The target is an SRPBCC domain-containing protein from Nocardioides.

Target sequence: MPTELRHVVSIPAPPAAVFPYLVEPSQLVRWMGDRGRVEAVDGGAYELDINGVLVRGHIIECRPPKRLVIAWGHRDSVELPPGSSTVEIRLRESDDGGTLLEVVHSGLPTTQLDQHGTGWEHFLARLALAAAGDDPGPDPFAPTAG

Starting binder sequence: MVRLKVRFMKDGKIVEIEVIVPESFLELSLPELFEEVERIAIENGLDMQGYRMLSINFRPVKEQQ

Computed backbone of the complex, before any changes:
Amino acid sequence: MPTELRHVVSIPAPPAAVFPYLVEPSQLVRWMGDRGRVEAVDGGAYELDINGVLVRGHIIECRPPKRLVIAWGHRDSVELPPGSSTVEIRLRESDDGGTLLEVVHSGLPTTQLDQHGTGWEHFLARLALAAAGDDPGPDPFAPTAG
Amino acid sequence: MVRLKVRFMKDGKIVEIEVIVPESFLELSLPELFEEVERIAIENGLDMQGYRMLSINFRPVKEQQ
């Protein structure tokens, strides 16, 4: 049973154009979440509200434009407390000048694997659109008050 | 074992393949992974002429239904 998730997405924009979408709240919320606070330095805060889920943690490593490592968890979660898992994001320039972006999410309990796998697959597709200059539009399954 | 979901763009359409592969696939380098994905796509009847890989997603295998 794997204890980590691995996702690769092809983005038609160079790594330097993609990386701000990972760490700048105004860009980040175009593809994942509703609001964020990110201090893009080693040890900086990483906070993101995603469809009612409160992601809380910190940046372990920030090396623009190639690498970001996040201690990731959920506020008030017993199963995945703040900072209790690791999200490693690597960006490589592809032969056509775009980006191959790889996410490895490790340290997840088994009960959290499917939910996070669905989320990464969904949000990374949106990232590919946003970072290429397209509008991914509203998240069709964003939670509403109610 | 692990589920591998791959999406391609071919002739303006998204094509998706989902297969079960050994967990050793998680350890492949990106070039090795792309070689395996191309082979799997051909085995699933895709003409790889003019395709572009969009994403590769590793998902857990569902244990019981």

All structures and binding effects described here come from prediction, not from laboratory measurement.

The first trial changes the binder's valine 15 to threonine, leucine 26 to methionine and glutamine 64 to asparagine. Only Leu26, in the first helix, has a steady contact: a backbone hydrogen bond to target Arg6. Within the binder, these changes are predicted to increase affinity for the target. Met26 keeps the bond and also lies against target Glu4, Leu5 and Arg6. Its longer, flexible side chain is the likeliest source of the gain, since the other new residues stay clear of the target. This variant becomes the parent, the best design so far, on which further edits are made.

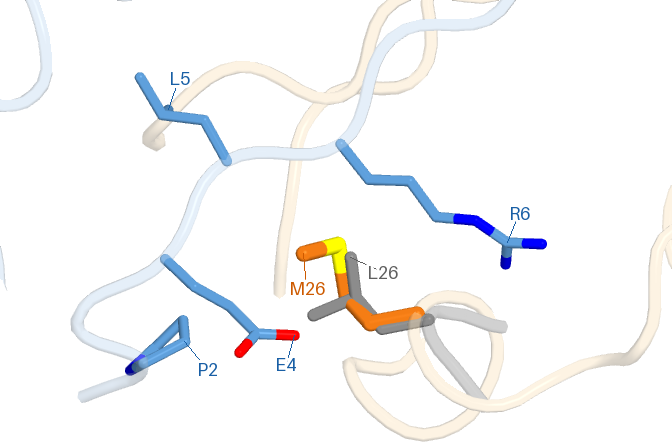
Leucine 26 to methionine near target Pro2, Glu4, Leu5 and Arg6, with the old side chain gray, the new one orange and target residues blue. Here and below, any dashes link polar atoms that lie close in one sampled model; the text counts only contacts that most of the models share.

Next come glutamate 23 to glycine, glutamate 27 to asparagine and asparagine 57 to glutamine. The first-helix glutamates graze target Met1 and Arg6, respectively. Asn57, in the third strand, hydrogen-bonds to target His7 and rests against it and Glu121. The binder bearing these edits is predicted to engage the target far less tightly than the parent does. Gln57 keeps the packing but loses the hydrogen bond, perhaps because its amide reaches too far. Glycine may also loosen the helix.

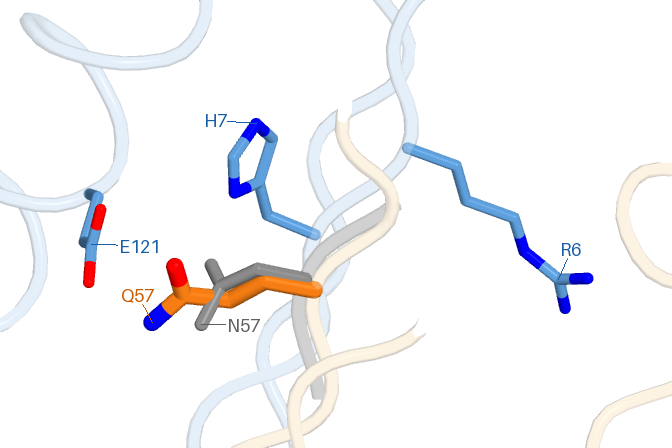
Asparagine 57 to glutamine, with target Arg6, His7 and Glu121.

The third trial makes methionine 26 to serine and leucine 30 to lysine. Met26 covers target Glu4 through Arg6, while Leu30, in the second helix, leans on target Val8 and Arg92. This binder is expected to stick to the target much worse than the parent. Ser26 retains only the backbone bond, and binder Leu28 loses its own backbone bond to Arg6. Lys30 reaches target Leu100 and forms a salt bridge with Glu102, but approaches the like-charged Arg90. The new charge pair apparently cannot repay the lost nonpolar packing.

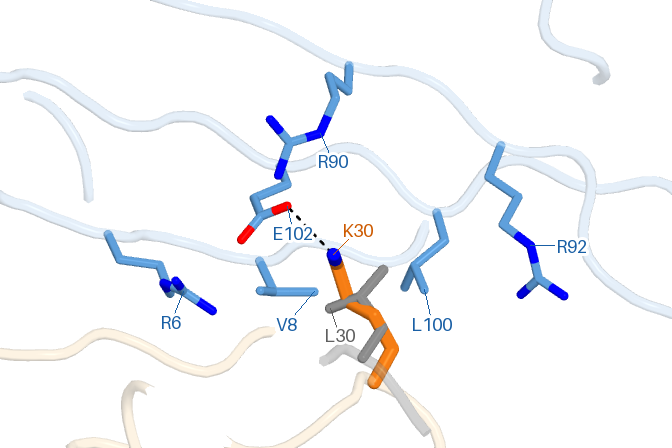
Leucine 30 to lysine, with target Arg6, Val8, Arg90, Arg92, Leu100 and Glu102.

Arginine 7 to glutamine is then paired with arginine 52 to tyrosine. Arg7, in the first strand, forms a salt bridge with target Glu121; Arg52, in the third, has no lasting contact. In the model, the variant behaves as a compromised binder. Neither new residue holds the target, although binder Met53 gains a backbone bond to target Ser10. Removing positive charge near Glu121 may contribute.

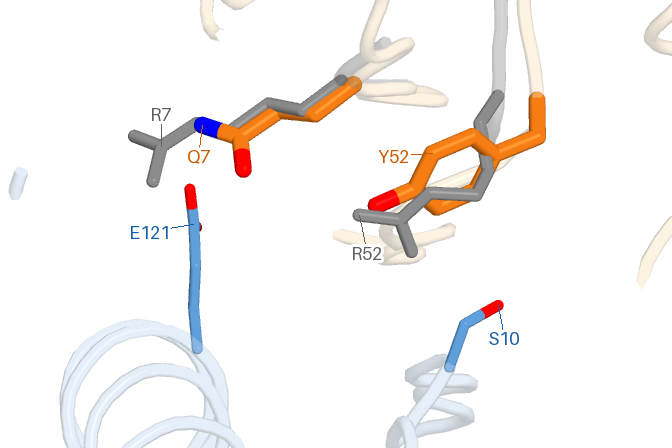
Arginine 7 to glutamine and arginine 52 to tyrosine, with target Ser10 and Glu121.

The fifth trial combines arginine 7 to lysine, phenylalanine 25 to leucine and asparagine 57 to serine. In the parent, Arg7 pairs with target Glu121, Phe25 brushes Arg6 and Asn57 bonds to His7. Together, the changes sharply decrease predicted affinity. Lys7 misses Glu121, and binder Met26 no longer lies against Arg6. Ser57 preserves the His7 bond, so that bond alone does not secure a favorable prediction.

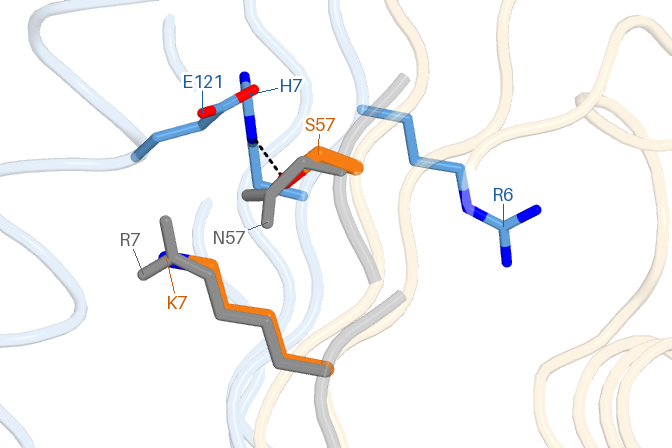
Asparagine 57 to serine and arginine 7 to lysine, with target Arg6, His7 and Glu121.

The next edits all fall in the third strand: serine 55 to methionine, asparagine 57 to arginine and arginine 59 to tyrosine. Ser55 touches target Val9, and Asn57 bonds to His7. Arg59 forms salt bridges with target Asp114 and Glu121, contacts Gly117 and hydrogen-bonds to Thr118. The modelled binder engages the target far less tightly than the parent. Met55 extends to target Glu121, Leu124 and Ala125, Arg57 trades the His7 bond for a Glu121 salt bridge, and Tyr59 bonds to Gly117 and Glu121. Binder Lys5 loses its bridge to Glu121, suggesting that the larger side chains crowd this glutamate.

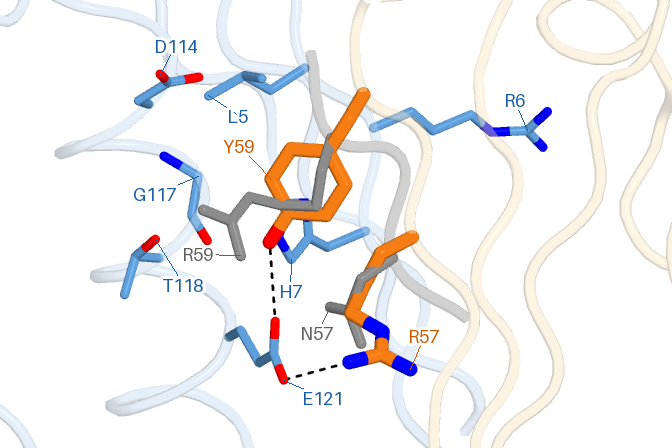
Arginine 59 to tyrosine and asparagine 57 to arginine, with target His7, Asp114, Thr118 and Glu121.

The seventh trial introduces leucine 30 to tryptophan, isoleucine 56 to histidine and phenylalanine 58 to glutamine. Leu30 sits against target Val8 and Arg92. Ile56 and Phe58 pair backbone to backbone with target Val8 and Arg6, as neighboring strands do in a sheet, and Phe58 also rests on Arg6. The resulting binder is predicted to stick much worse than the parent. Strand pairing survives and Trp30 meets target Val8, Ser10 and Leu100, but the binder shifts, and its Met26 loses Glu4 and Arg6. Added bulk and polarity may both disturb this nonpolar face.

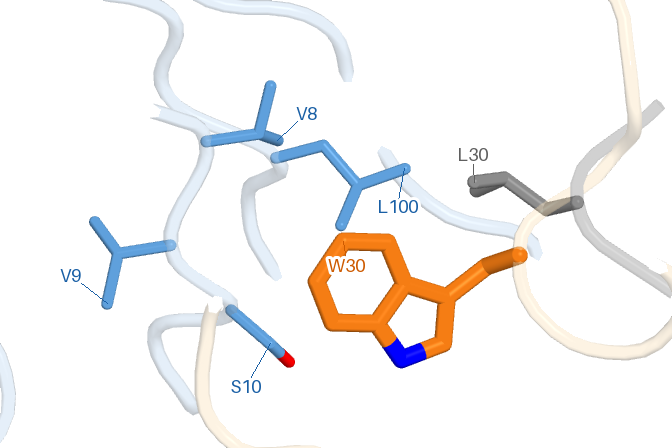
Leucine 30 to tryptophan, with the old binder laid onto the new pose beside target Val8, Val9, Ser10 and Leu100.

Glutamate 23 to aspartate comes next, with arginine 59 to serine. Glu23 skims target Met1, and Arg59 bridges target Asp114 and Glu121. The variant behaves computationally as a binder roughly equivalent to the parent, which stays in place. Asp23 lightly touches target Met1 and Pro2, while Ser59 makes no stable contact. Arg59's network therefore seems dispensable here, perhaps because exposed salt bridges offer little over contact with water.

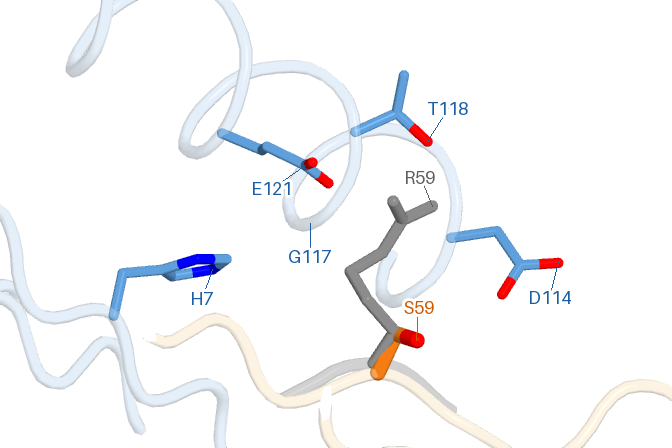
Arginine 59 to serine, with target His7, Asp114, Gly117, Thr118 and Glu121.

The ninth trial makes leucine 28 to tyrosine, leucine 54 to glutamate and phenylalanine 58 to leucine. Leu28, in a loop, and Phe58 bond through their backbones to target Arg6, and strand residue Leu54 does so to Ser10. These changes leave predicted affinity about the same, and the parent is retained. All these bonds persist, and Leu58 still rests on Arg6, so an aromatic ring seems unnecessary there. Binder Phe34 gains contact with target Val8, while binder Arg59 exchanges its Glu121 bridge for packing against Leu5 and Asp114.

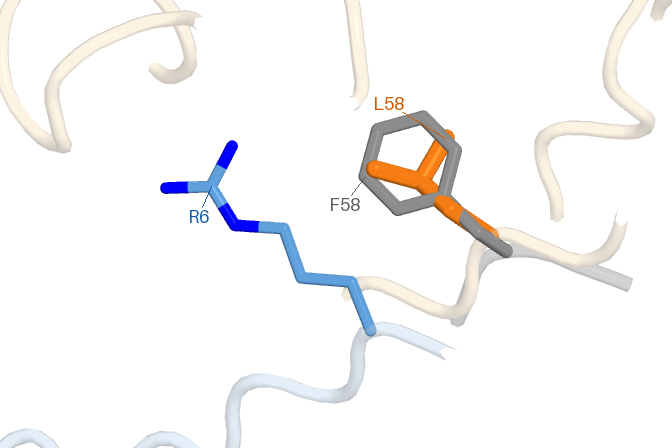
Phenylalanine 58 to leucine, with target Arg6.

Then follow methionine 26 to lysine, leucine 30 to serine and arginine 59 to lysine. Met26 lies along target Glu4 through Arg6, Leu30 meets Val8 and Arg92, and Arg59 spans Asp114 and Glu121. This binder is expected to engage the target much less tightly than the parent. Lys26 keeps just its backbone bond, Ser30 only grazes its neighbors, and Lys59 bridges Glu121 alone. Binder Pro31 and Phe34 gain contacts, but probably too little to replace the packing at 26 and 30.

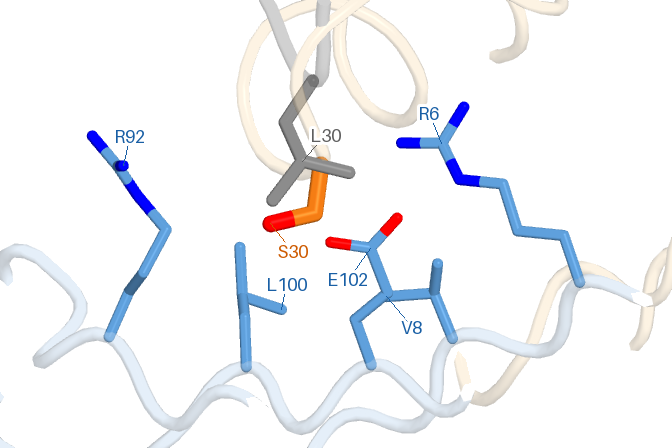
Leucine 30 to serine, with target Arg6, Val8, Arg92, Leu100 and Glu102.

The eleventh trial joins arginine 7 to lysine with proline 60 to arginine. Arg7 pairs with target Glu121, and Pro60, late in the third strand, rests against Asp114. The binder bearing both is predicted to stick worse than the parent. Lys7 keeps the salt bridge this time, but Arg60 only brushes target Thr3, Glu4 and Leu113, and binder Arg59 loses its Asp114 bridge. Proline's rigid ring may help seat this end of the strand.

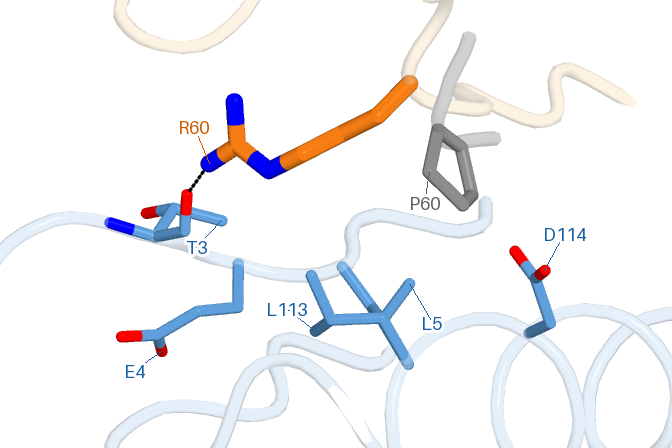
Proline 60 to arginine, with target Thr3, Glu4, Leu5, Leu113 and Asp114.

Next are leucine 54 to alanine, phenylalanine 58 to tryptophan and arginine 59 to aspartate. Leu54 and Phe58 pair with the backbone of target Ser10 and Arg6, and Arg59 bridges Asp114 and Glu121. The variant behaves in the model as a severely compromised binder. The backbone bonds remain and Trp58 still contacts Arg6, but Asp59 puts a negative charge beside Asp114. Since serine is tolerated at 59, repulsion is a likelier cause than the missing salt bridges, though the other edits may contribute.

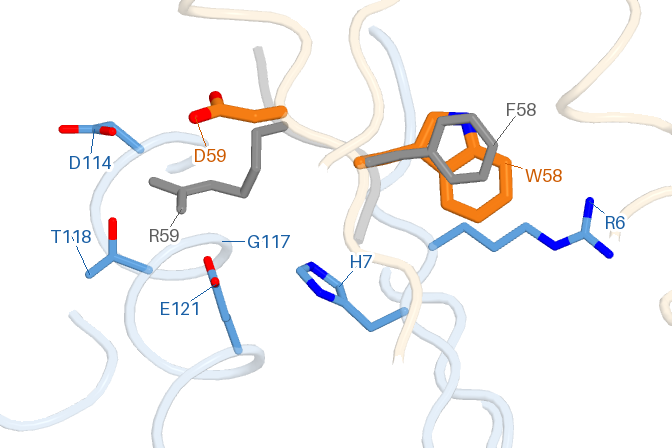
Arginine 59 to aspartate and phenylalanine 58 to tryptophan, with target Arg6, Asp114 and Glu121.

The thirteenth trial tests glutamate 27 to arginine, serine 55 to threonine and arginine 59 to lysine. Glu27 grazes target Arg6, Ser55 touches Val9, and Arg59 reaches Asp114, Thr118 and Glu121. Within the binder, these changes decrease computed affinity. Arg27 and Thr55 keep their predecessors' contacts, and Lys59 holds only Glu121. As Ser59 loses even more without penalty, the contacts do not readily explain the decline.

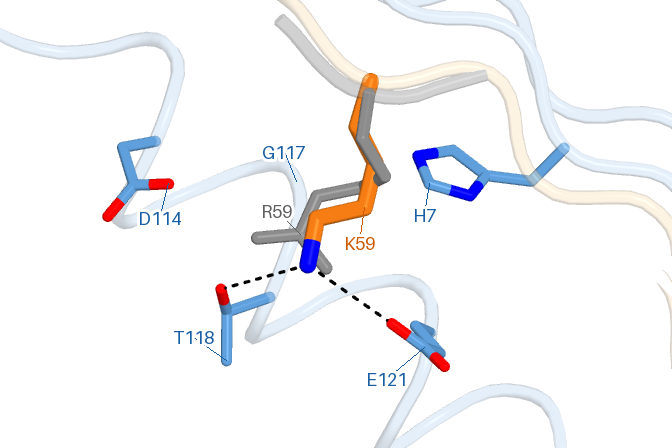
Arginine 59 to lysine, with target His7, Asp114, Gly117, Thr118 and Glu121.

Leucine 33 to phenylalanine is then combined with leucine 54 to isoleucine. Leu33, in the second helix, lightly touches target Arg6, and Leu54 pairs with Ser10. The binder is predicted to engage the target far less tightly than the parent. Ile54 keeps the pairing and binder Ile56 gains contact with Val8, but Phe33 loses touch with the target and binder Met26 no longer lies against Arg6. The larger ring might disturb the binder's own packing.

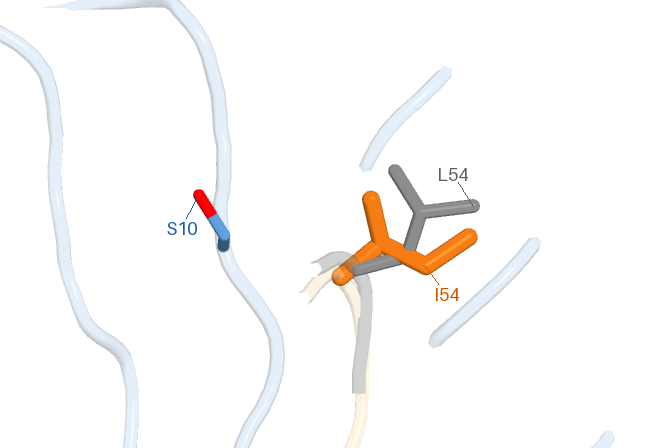
Leucine 54 to isoleucine, with target Ser10.

The fifteenth trial makes leucine 54 to serine and arginine 59 to glutamine. Leu54 bonds to the backbone of target Ser10, and Arg59 bridges Asp114 and Glu121. This binder is expected to stick worse than the parent. Ser54 preserves the pairing, and Gln59 hydrogen-bonds to Glu121. Both positions have tolerated other polar residues, so these contacts leave the loss unexplained.

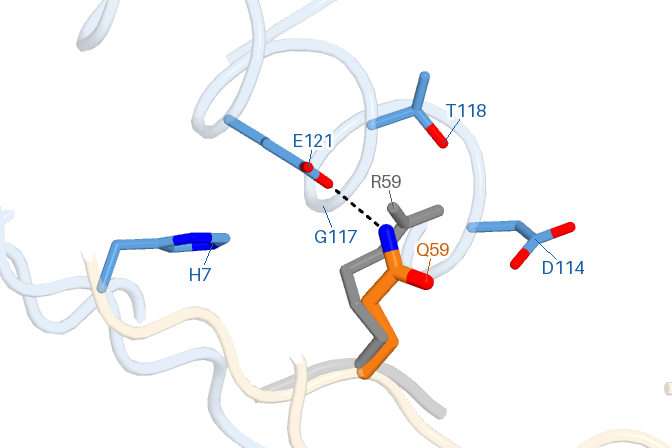
Arginine 59 to glutamine, with target His7, Asp114, Gly117, Thr118 and Glu121.

Serine 55 to histidine follows, together with isoleucine 56 to glutamate. Ser55 touches target Val9, and Ile56 pairs with the backbone of Val8. The variant behaves as a badly compromised binder in the prediction. The model finds no reliable placement for it, so new contacts cannot be assigned. A charge at 56, next to the nonpolar Val8, is a plausible cause.

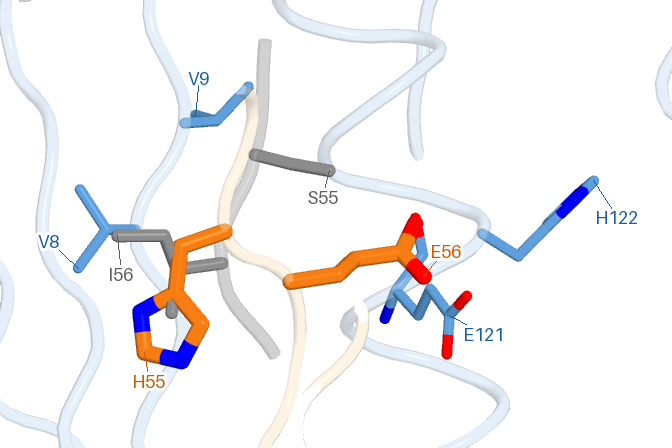
Serine 55 to histidine and isoleucine 56 to glutamate, laid onto the parent's pose beside target Val8, Val9, Glu121 and His122.

The seventeenth trial brings leucine 33 to tyrosine and isoleucine 56 to alanine. Leu33 skims target Arg6, and Ile56 pairs with Val8. These changes greatly decrease predicted affinity. Tyr33 hydrogen-bonds to Arg6 and lies against it, and Ala56 keeps the strand pairing, but binder Arg7 loses its bridge to target Glu121. Isoleucine's branched, strand-favoring side chain may provide support that alanine cannot.

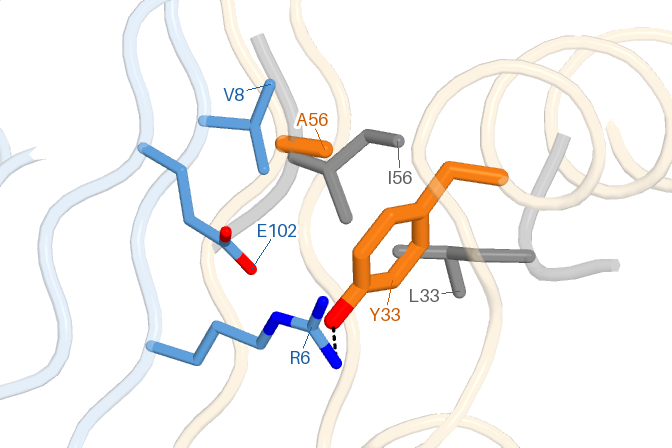
Isoleucine 56 to alanine and leucine 33 to tyrosine, with target Arg6, Val8 and Glu102.

The eighteenth trial pairs serine 55 to glutamine with phenylalanine 58 to methionine. Ser55 touches target Val9, while Phe58 bonds to and rests on Arg6. The binder bearing these edits is predicted to engage the target more tightly than the parent, and both are kept. Gln55 still meets Val9 and adds a hydrogen bond to the backbone of target Glu121. Met58 preserves the Arg6 contacts, and binder Phe34 gains Val8, although Met26 loses its packing against Arg6 and Arg59 its Glu121 bridge. Glutamine's long reach and polar tip may explain the gain, but neither edit is tested alone.

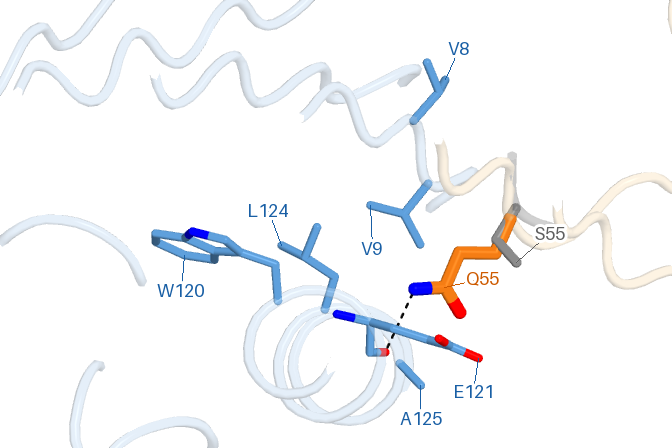
Serine 55 to glutamine, with target Val8, Val9, Trp120, Glu121, Leu124 and Ala125.

This last variant is the best overall, with a confidently modelled interface. It carries valine 15 to threonine, leucine 26 to methionine, serine 55 to glutamine, phenylalanine 58 to methionine and glutamine 64 to asparagine.

Final binder sequence: MVRLKVRFMKDGKITEIEVIVPESFMELSLPELFEEVERIAIENGLDMQGYRMLQINMRPVKENQ

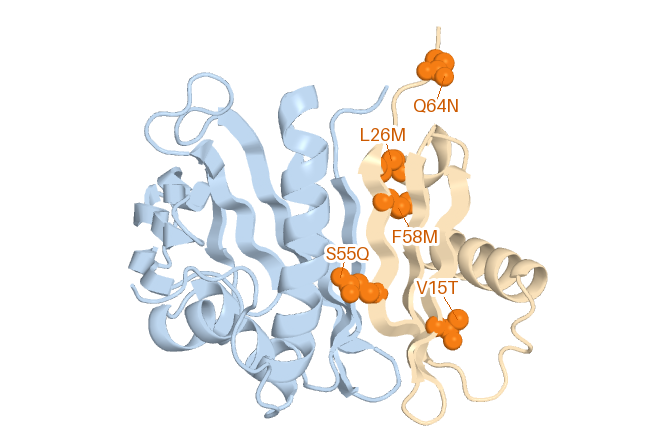
The final complex, with the target pale blue, the binder pale orange and side chains that differ from the start as orange spheres.

For this target, the predictions favor a binder strand whose positions 54, 56 and 58 pair with target Ser10, Val8 and Arg6. Along it, they prefer glutamine at 55 reaching the Glu121 backbone, isoleucine at 56, asparagine at 57 against His7, a medium-sized nonpolar residue at 58 and proline at 60. Elsewhere in the binder, they favor methionine at 26 beside target Glu4, leucines at 30 and 33, Phe34 against target Val8 and Leu100, and the basic Lys5 and Arg7 on the Glu121 side. Position 59 accepts arginine or serine.

Because edits come in groups, the warnings are tentative. The predictions disfavor negative charge beside target Asp114, crowding around Glu121, polar or oversized residues at binder position 30, aromatics at 33 and replacing Ile56 or Asn57. An added salt bridge or hydrogen bond does not appear to compensate for disturbed packing.